Side-chain swaps in an antibody Fv against a Frankia acetyltransferase

The target was an acetyltransferase from Frankia, a ribosomal protein N-acetylase.

Target sequence (residues unprefixed below): MVKPTRGEIRGGVKGVEGSRMDHGGRSSAGIVAEPALRGPRLVLRPLTVAGIGALRAGRCGELESLTGTRITAAIHPPPLLDAALGPVRNRSLTESAAAGWWTWLAVERATGTAVASPGLGGPPDADGCVTFGQTTFAGHTGRGYAVESGCLLLDWAFREPRVRRALMTLPPHAGVALAVAARLGFTTIGRAEDDEVGELVLLERTCRTA

Starting Fv (heavy chain H:, light chain L:, each numbered sequentially): VH: EVKLQQSGAELVMPGASVKMSCKASGYISIRSAIHWVKQRPGQGLEWIGAIYFGGGDSSYNQKFKGKATLTVDESSSTAYMQLSSLTSEDSAVYYCAREFFFALYWGQGTTLTVSS VL: DIVMTQSQKFMSTSVGDRVSVTCKASQNIDNYVAWYQQKPGQSPKALIYSASDRPSGVPDRFTGSGSGTDFTLTISNVQSEDLAKYFCQQIFSTTQTFGGGTKLEIK

A model of the two together, with the target as the first chain:
């Protein structure tokens, strides 16, 4: 077996040349002010490269300082999206136009508390595919934030005409994550075997609305 | 076979530094954080820190700040840990592990012996 | 740091028995617990994540339970190959910590 993903799915991530690169003087901001995706309880905004770094490092105080949000629990980036970030950092001056195709922060409007991080694995590739991942921060689970934030981000992504498919890879026994994926319009399209973690479930959404 | 491959055993003198490697391959390993964990005989497991290939963002257990330095080489998909100012307390097996959905999947370990 | 306490350092049992290994967190960590098996001379192997989920390939005689502060790994129908040390781990905080381990001996 070539990869844990199906042969029909391309997990490629492409850097996007962009002219909207933030000016070098924006060293302290962790959130891109726009686009902002607004739901009943949440506002989602893209993280800057600095914000993504703080999230991946689990540095709650740094992320609070960079974003102006309240962090009340351990933070984690969306899974399986991280390998592409190196190219994004190397092209930070040119990636401002690609804002929104990477990691986002979901903030509860009533409290200013960051509760989740949904994300994409870069702009759509040549086949129109994006990858999707999501983490709800500890202490905030079981409140529907995963579905609400995922809906907001995926609906935004599918407004781009080039996006034809969203893909996820999950453990077969991750029942909560599988239920969230189903609520977000994903269906199982296959399985793959990874030498270290074993069987994986491959999921796809092609509908522009869930 | 897609696994984390760790460098071989090391025998070093007190006061020296050592740099050990952890080569990742496969789809998941290069898209996940790589964690480092210490295990001395008769002791439990101690988390040292974690690092991401994309960009090299890292976090450390405060106990190991100044002792351990985590780096990555994206082109070779290899993570490194350097241990400095070695003492006999640093003699241990050191594991790297990739994170997948809130669990660790471990390499074979590197034995470090600091002889006095 | 969040302290993970495994109060039983050693347990002895027989093939076919049911045993329970316990782990207590110093604060509420929801279900952010993993369990590992370390056989003699080997690296740890994941048995349970998210308190109760099994990775692929782990026999169903291994079950995890608990939430909040009290967690249990239960091994039903113990087999001779289950001779190992068992560790819990919290991943609730950035600085991750492990329990001290419970060594299971098989008669």
């Amino acid at each position: 077996m070539v990869k844990p993903t199906r042969g029909e799915i391309r997990g490629g991530v492409k850097g996007v040349e962009g002219s909207r690169m933030d000016h070098g003087g924006r060293s302290s901001a962790g959130i891109v002010a726009e686009p902002a995706l607004r739901g009943p309880r949440l506002v989602l905004r893209p993280l800057t490269v600095a914000g993504i770094g703080a999230l991946r490092a689990g540095r709650c105080g740094e992320l609070e300082s960079l974003t102006g949000t309240r962090i009340t629990a351990a933070i984690h980036p969306p899974p399986l999206l991280d390998a592409a970030l190196g190219p994004v950092r190397n092209r930070s001056l040119t990636e401002s136009a690609a804002a929104g195709w990477w990691t986002w922060l979901a903030v509860e409007r009533a409290t200013g508390t960051a509760v989740a991080s949904p994300g994409l694995g870069g702009p759509p590739d040549a086949d129109g595919c994006v990858t999707f991942g999501q983490t709800t921060f500890a202490g905030h689970t079981g409140r529907g934030y995963a579905v609400e934030s995922g809906c907001l981000l995926l609906d935004w992504a599918f407004r781009e005409p080039r996006v034809r498919r969203a893909l996820m890879t999950l453990p077969p026994h991750a029942g909560v994550a599988l239920a969230v994926a189903a609520r977000l319009g994903f269906t199982t399209i296959g399985r793959a075997e990874d030498d270290e973690v074993g069987e994986l479930v491959l999921l796809e959404r092609t509908c522009r609305t869930a | 076979e897609v696994k984390l491959q760790q460098s071989g055993a090391e025998l070093v003198m007190p006061g020296a530094s050592v740099k050990m490697s952890c080569k990742a391959s496969g789809y998941i390993s290069i898209r996940s954080a790589i964690h480092w964990v210490k295990q001395r005989p008769g002791q439990g497991l101690e988390w040292i820190g974690a690092i991401y290939f994309g960009g090299g963002d890292s976090s450390y257990n405060q106990k190991f700040k100044g002792k351990a330095t985590l780096t990555v080489d994206e082109s070779s998909s290899t993570a490194y840990m350097q241990l400095s100012s070695l003492t006999s307390e640093d003699s241990a097996v050191y594991y790297c592990a990739r994170e997948f959905f809130f669990a660790l999947y471990w390499g074979q370990g590197t034995t470090l012996t600091v002889s006095s | 740091d969040i302290v993970m306490t495994q109060s039983q350092k050693f347990m002895s049992t027989s093939v076919g028995d049911r045993v329970s290994v316990t782990c207590k967190a110093s604060q509420n960590i929801d279900n952010y617990v993993a369990w590992y098996q370390q056989k003699p001379g080997q690296s740890p192997k994941a048995l349970i994540y998210s308190a109760s989920d099994r990775p692929s390939g782990v026999p169903d005689r291994f079950t995890g339970s608990g939430s909040g502060t009290d967690f249990t790994l239960t091994i039903s129908n113990v087999q001779s190959e289950d001779l190992a040390k068992y560790f819990c781990q919290q991943i609730f905080s950035t600085t991750q910590t492990f329990g001290g381990g419970t060594k299971l001996e098989i008669k």

Nothing here was measured experimentally; all structures and binding effects were computational predictions.

The first mutant combined H:D57S and H:Y105S. H:Asp57 lay against Gly53 and formed salt bridges with Arg56 and Arg89, while H:Tyr105 rested on Glu196 and Val197. Predicted affinity was severely compromised relative to the starting baseline. No reliable binding pose emerged. Losing the charge pairing, the aromatic surface or both could have been responsible.

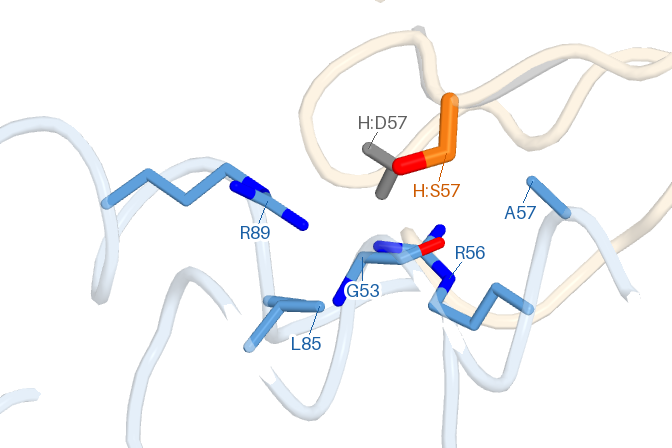
H:D57S overlaid on the earlier pose, with the old side chain gray, the new one orange, and target residues including Gly53, Arg56 and Arg89 blue. Each close-up shows one of several predicted models, with close polar atoms joined by dashes; the text goes by what most predictions agree on, which may be fewer bonds.

The next mutant paired H:Y27F with H:Y52V. H:Tyr27 had no consistent target contact, whereas H:Tyr52 in CDR-H2 leaned on Arg56, Pro77 and Asp82. The computed effect on binding was strongly negative. The Fv could not be placed with confidence, plausibly because valine was too short to cover the surface the ring had spanned.

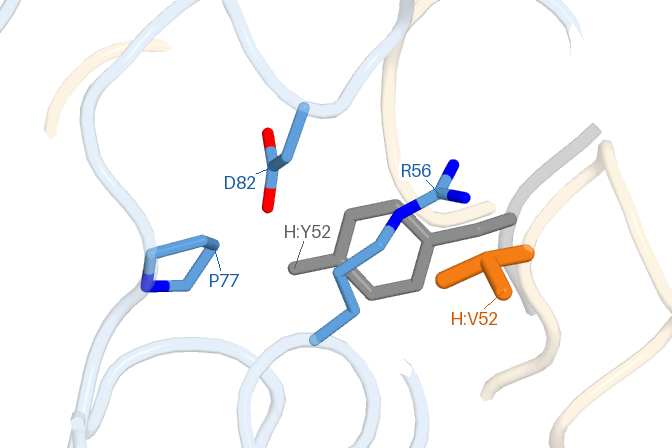
H:Y52V beside target Arg56, Pro77 and Asp82.

H:F100V came with L:T94Q. H:Phe100 in CDR-H3 nestled among Leu80, Pro171, Val197 and Leu200, and L:Thr94 in CDR-L3 touched Gly58 and hydrogen-bonded to its backbone. After these swaps, the Fv was predicted to bind far more loosely. Its pose was uncertain. Valine probably underfilled the hydrophobic patch, although the longer glutamine may also have fitted poorly against Gly58.

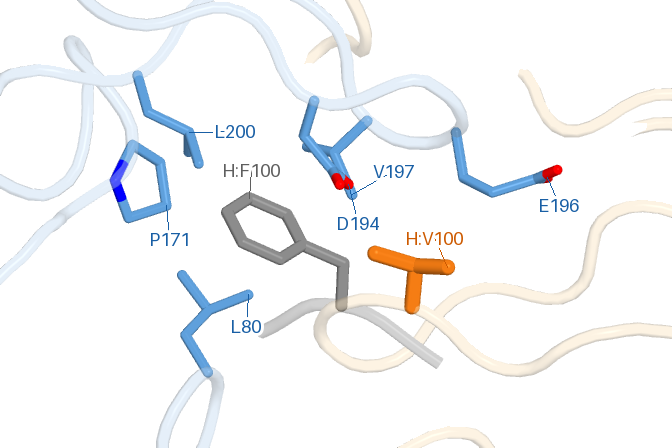
H:F100V with target Leu80, Pro171, Val197 and Leu200.

H:F100Q changed the same phenylalanine, this time alongside H:G54K in CDR-H2, where the glycine backbone hydrogen-bonded to Arg56. Taken together, the swaps appeared to disfavor modelled binding heavily. There was no dependable pose to inspect, but polar glutamine would suit the hydrophobic patch poorly, and lysine would bring positive charge near Arg56.

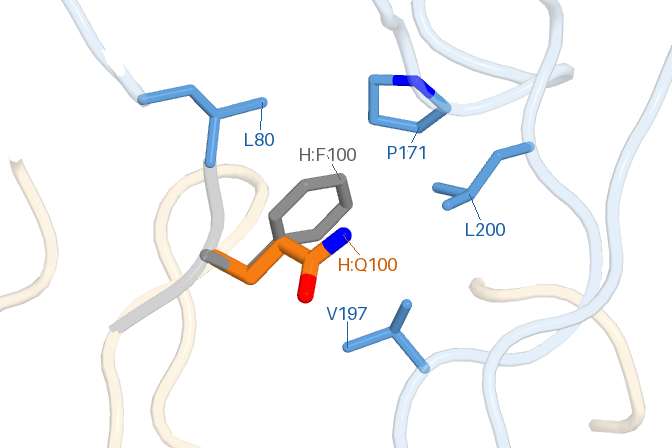
H:F100Q overlaid on the earlier pose, among target Leu80, Pro171, Val197 and Leu200.

H:G55W and L:P55Q altered two glancing contacts: H:Gly55 brushed Arg56, Gly86 and Arg89, and L:Pro55 in CDR-L2 grazed His173. The pair was expected to weaken the complex greatly. No clear binding arrangement was found. Such faint contacts explained little, though tryptophan may have crowded the loop.

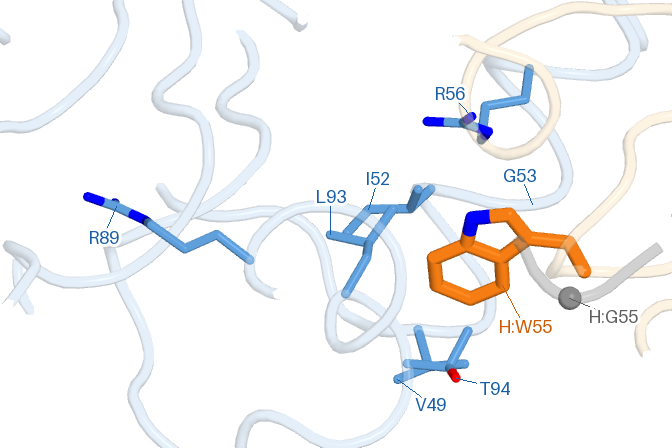
H:G55W near target Gly53, Arg56 and Arg89.

Then came H:G54S with L:I91Y. H:Gly54 had its backbone bond to Arg56, and L:Ile91 in CDR-L3 only skimmed His76. Predicted affinity improved, and this mutant became the baseline. H:Ser54 kept the backbone bond and added hydrogen bonds to Arg56 and the Asp82 backbone. L:Tyr91 made no lasting contact, while H:Val2 lost its bond to Asp195 and L:Ser56 eased off Glu199. A small hydroxyl reaching nearby polar partners seemed the likeliest benefit, but neither swap was tested alone.

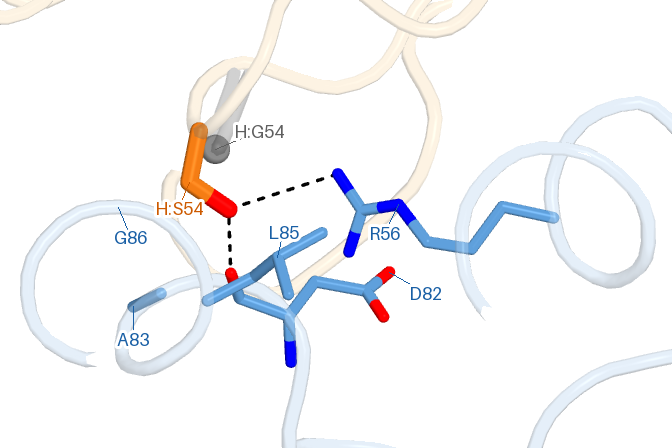
H:G54S with target Arg56, Asp82 and Leu85.

H:G55P and L:S56D followed. In this baseline, H:Gly55 just reached Arg89, and L:Ser56 in CDR-L2 lightly touched Pro172, His173, Val197 and Glu199. The effect on predicted binding was sharply negative. With no trustworthy pose, the cause stayed open: proline may have distorted CDR-H2, or Glu199 may have repelled the aspartate.

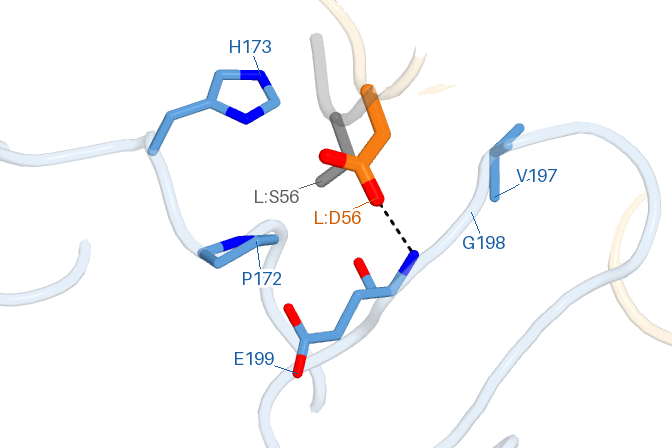
L:S56D near target Pro172, His173, Val197 and Glu199.

Another mutant joined L:S56D to L:T94S, changing that lightly engaged serine and the threonine bonded to Gly58. After these swaps, much looser binding was predicted. The pose moved, and L:Asp56 met Gly198 and bonded to the Glu199 backbone, but sat close to that residue's negative charge. L:Ser94 still touched Gly58, without the hydrogen bond. Both the repulsion and the missing bond plausibly contributed.

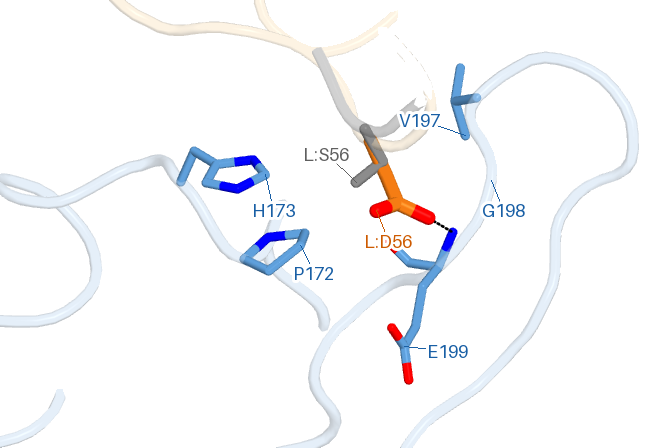
L:S56D beside target Val197, Gly198 and Glu199.

H:G56W and H:S59I both fell in CDR-H2, where H:Gly56 had no regular target partner and H:Ser59 sat against Ala57. As a pair, they appeared to disfavor computed binding strongly. The Fv found no convincing placement. Added bulk or lost glycine flexibility might have disturbed the loop, but the contacts could not settle it.

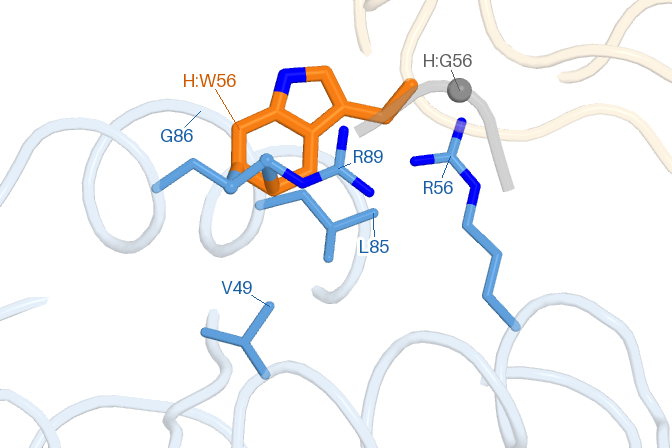
H:G56W with target Arg56, Leu85, Gly86 and Arg89.

L:D30E was combined with L:P55A. L:Asp30 in CDR-L1 by now only brushed Gly139, and L:Pro55 grazed His173. These swaps were expected to strengthen the complex, and both entered the baseline. L:Glu30 hydrogen-bonded to the Gly139 backbone, L:Ala55 had no persistent contact, and L:Tyr49 settled against Pro171. Glutamate's extra reach may have helped, though alanine could also have let CDR-L2 adjust.

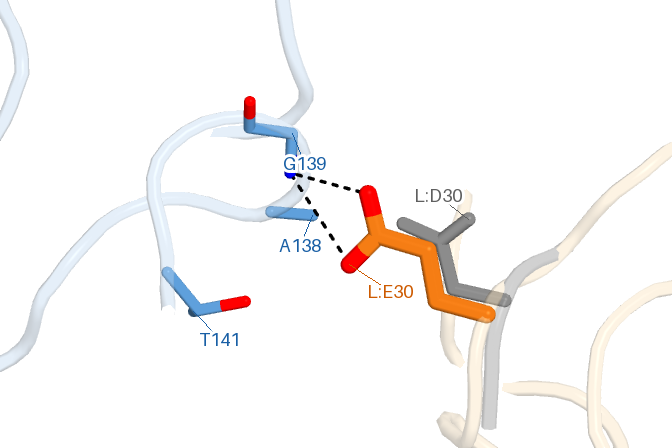
L:D30E beside target Ala138, Gly139 and Thr141.

H:F102Y and H:Y105P changed two CDR-H3 rings: H:Phe102 lay on His76 and H:Tyr105 on Val197. Predicted affinity was badly compromised. No pose was well supported. Proline removed a ring and may have strained the backbone, while the added hydroxyl on H:Tyr102 may have been hard to accommodate.

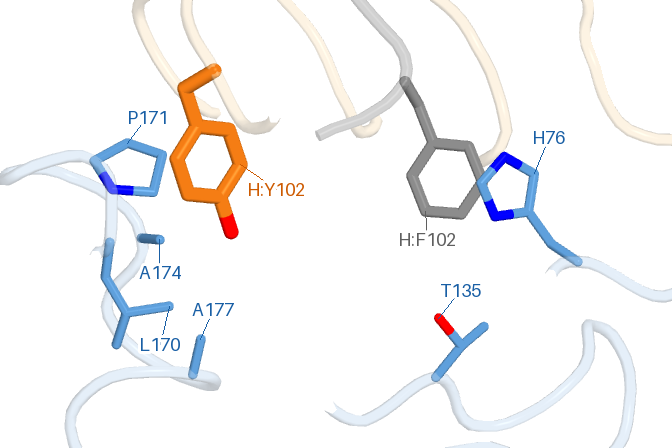
H:F102Y overlaid on the earlier pose, with target His76, Leu170 and Pro171.

L:Y32F and L:Y49F each removed a hydroxyl. L:Tyr32 in CDR-L1 contacted Ala138, and the framework residue L:Tyr49 contacted Pro171. The modelled effect on binding was positive, and both swaps were carried forward. The rings kept those partners, with L:Phe32 adding Thr141 and L:Phe49 adding Ala174. Nearby, L:Asp53 gained contact with His173 and L:Ser56 with Pro172. The less polar rings probably sat more snugly on these small, uncharged residues, although their separate contributions were unknown.

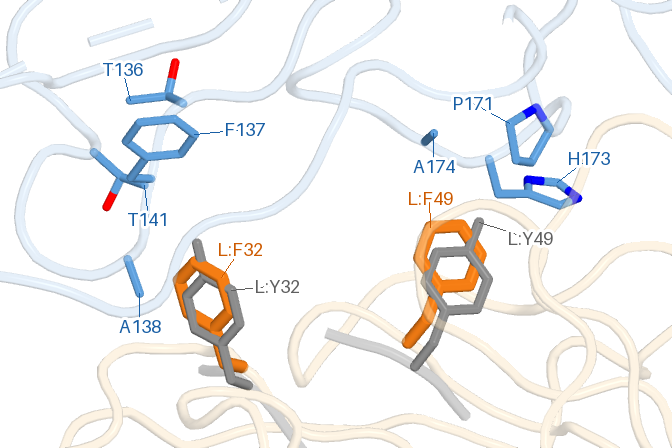
L:Y32F and L:Y49F with target Ala138, Thr141, Pro171 and Ala174.

H:S29M was paired with L:D53Y. H:Ser29 in CDR-H1 hydrogen-bonded to Glu196, and L:Asp53 in CDR-L2 rested against His173 and Ala174. After the swaps, the Fv was predicted to bind more loosely. L:Tyr53 kept those neighbors and bonded to the Val176 backbone, but H:Met29 had no stable contact. Packing was lost between H:Ile28 and Asp194, H:Tyr52 and Asp82, and H:Arg98 and Glu196, while H:Glu1 approached the like-charged Asp195. The heavy-chain losses apparently outweighed the new bond.

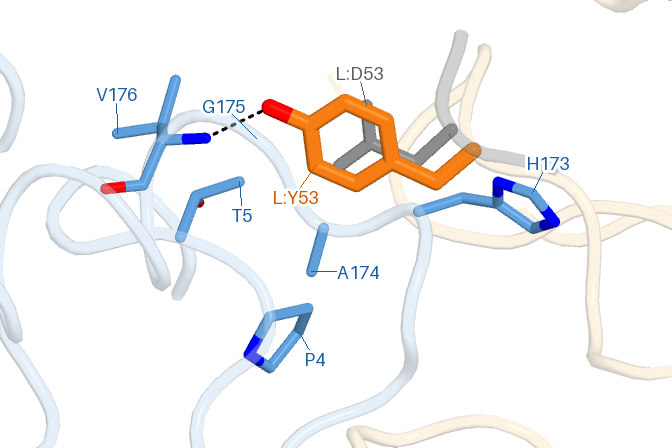
L:D53Y near target His173, Ala174 and Val176.

H:G55Y came with L:S56R. H:Gly55 skimmed Arg56 and Arg89, while L:Ser56 now lay against Pro172, Gly198 and Glu199 and bonded to the Glu199 backbone. Together, the swaps appeared to disfavor predicted binding. H:Tyr55 contacted Leu85, Gly86 and Arg89 and hydrogen-bonded to Asn90 and the Gly86 backbone. L:Arg56 formed a salt bridge with Glu193 and touched Val197 and Gly198. However, the Fv shifted, taking H:Tyr52 off Pro77 and L:Phe49 off Pro171 and Ala174. Making room for the larger side chains probably cost more than the new contacts returned.

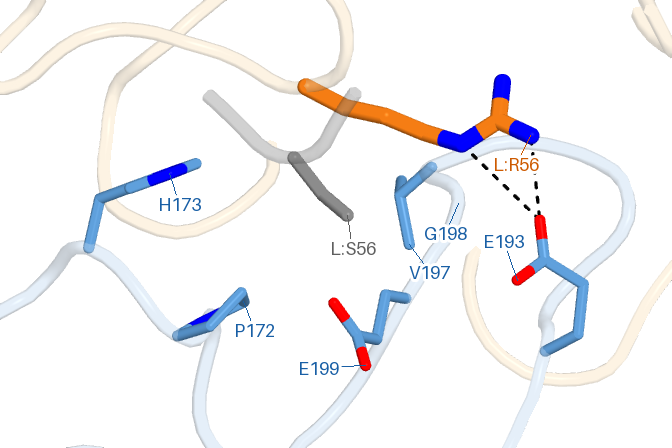
L:S56R with target Glu193, Val197, Gly198 and Glu199.

H:Y52D and H:R98H replaced the tyrosine lying on Arg56, Pro77 and Asp82 and the CDR-H3 arginine salt-bridged to Asp194 and Glu196. This mutant was expected to weaken the complex substantially. In an altered pose, H:Asp52 formed a salt bridge with Arg56 but left Pro77 and Asp82. H:His98 touched and hydrogen-bonded to Glu196 without the salt bridges. Despite some gains elsewhere, H:Ile28 lost Leu80 and Asp194, and H:Ser29 lost its bond to Glu196. The new charge pair seemingly could not replace the ring's coverage and arginine's reach and charge.

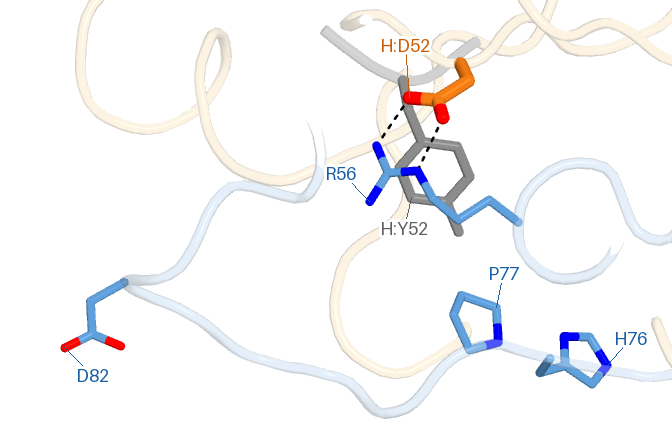
H:Y52D beside target Arg56, Pro77 and Asp82.

The best design overall carried H:G54S, L:I91Y, L:D30E, L:P55A, L:Y32F and L:Y49F. It was predicted to bind far better than the starting Fv, with a confidently modelled interface.

Final sequence: VH: EVKLQQSGAELVMPGASVKMSCKASGYISIRSAIHWVKQRPGQGLEWIGAIYFSGGDSSYNQKFKGKATLTVDESSSTAYMQLSSLTSEDSAVYYCAREFFFALYWGQGTTLTVSS VL: DIVMTQSQKFMSTSVGDRVSVTCKASQNIENFVAWYQQKPGQSPKALIFSASDRASGVPDRFTGSGSGTDFTLTISNVQSEDLAKYFCQQYFSTTQTFGGGTKLEIK

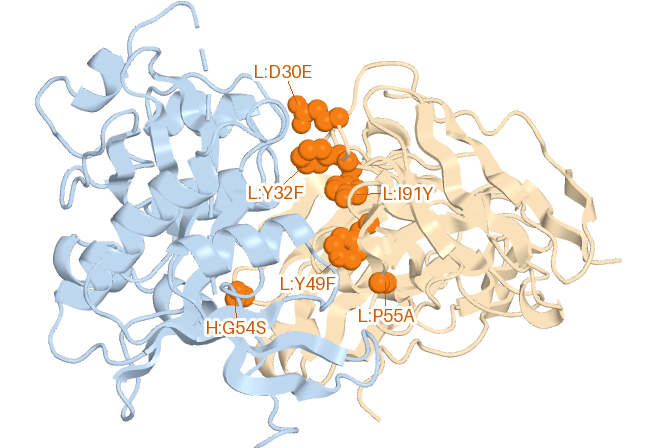
The whole final complex, with the target pale blue, the binder pale orange and side chains that differ from the start as orange spheres.

For this target, the predictions favored an aromatic core flanked by complementary charges, with the caveat that every swap was judged in a pair. The core placed H:Phe100 on Leu80, Pro171, Val197 and Leu200, H:Phe101 on Leu170 and Pro171, and H:Phe102 on His76, supported by H:Tyr52, H:Tyr105 and the aliphatic H:Ile28. On the flanks, acidic H:Asp57 faced Arg56, and basic H:Arg98 faced Asp194 and Glu196.

Around that core, the predictions preferred modest refinements: phenylalanine at L:32 and L:49, glutamate at L:30 to reach Gly139 and Thr141, and small hydrogen-bonding side chains at H:29, H:54, L:56 and L:94. They disfavored mutants that shrank the core rings, removed the salt bridges, replaced H:Gly55 or H:Gly56 with bulky or rigid residues, or put either charge at L:56. New contacts brought no predicted benefit when they came with a shifted pose.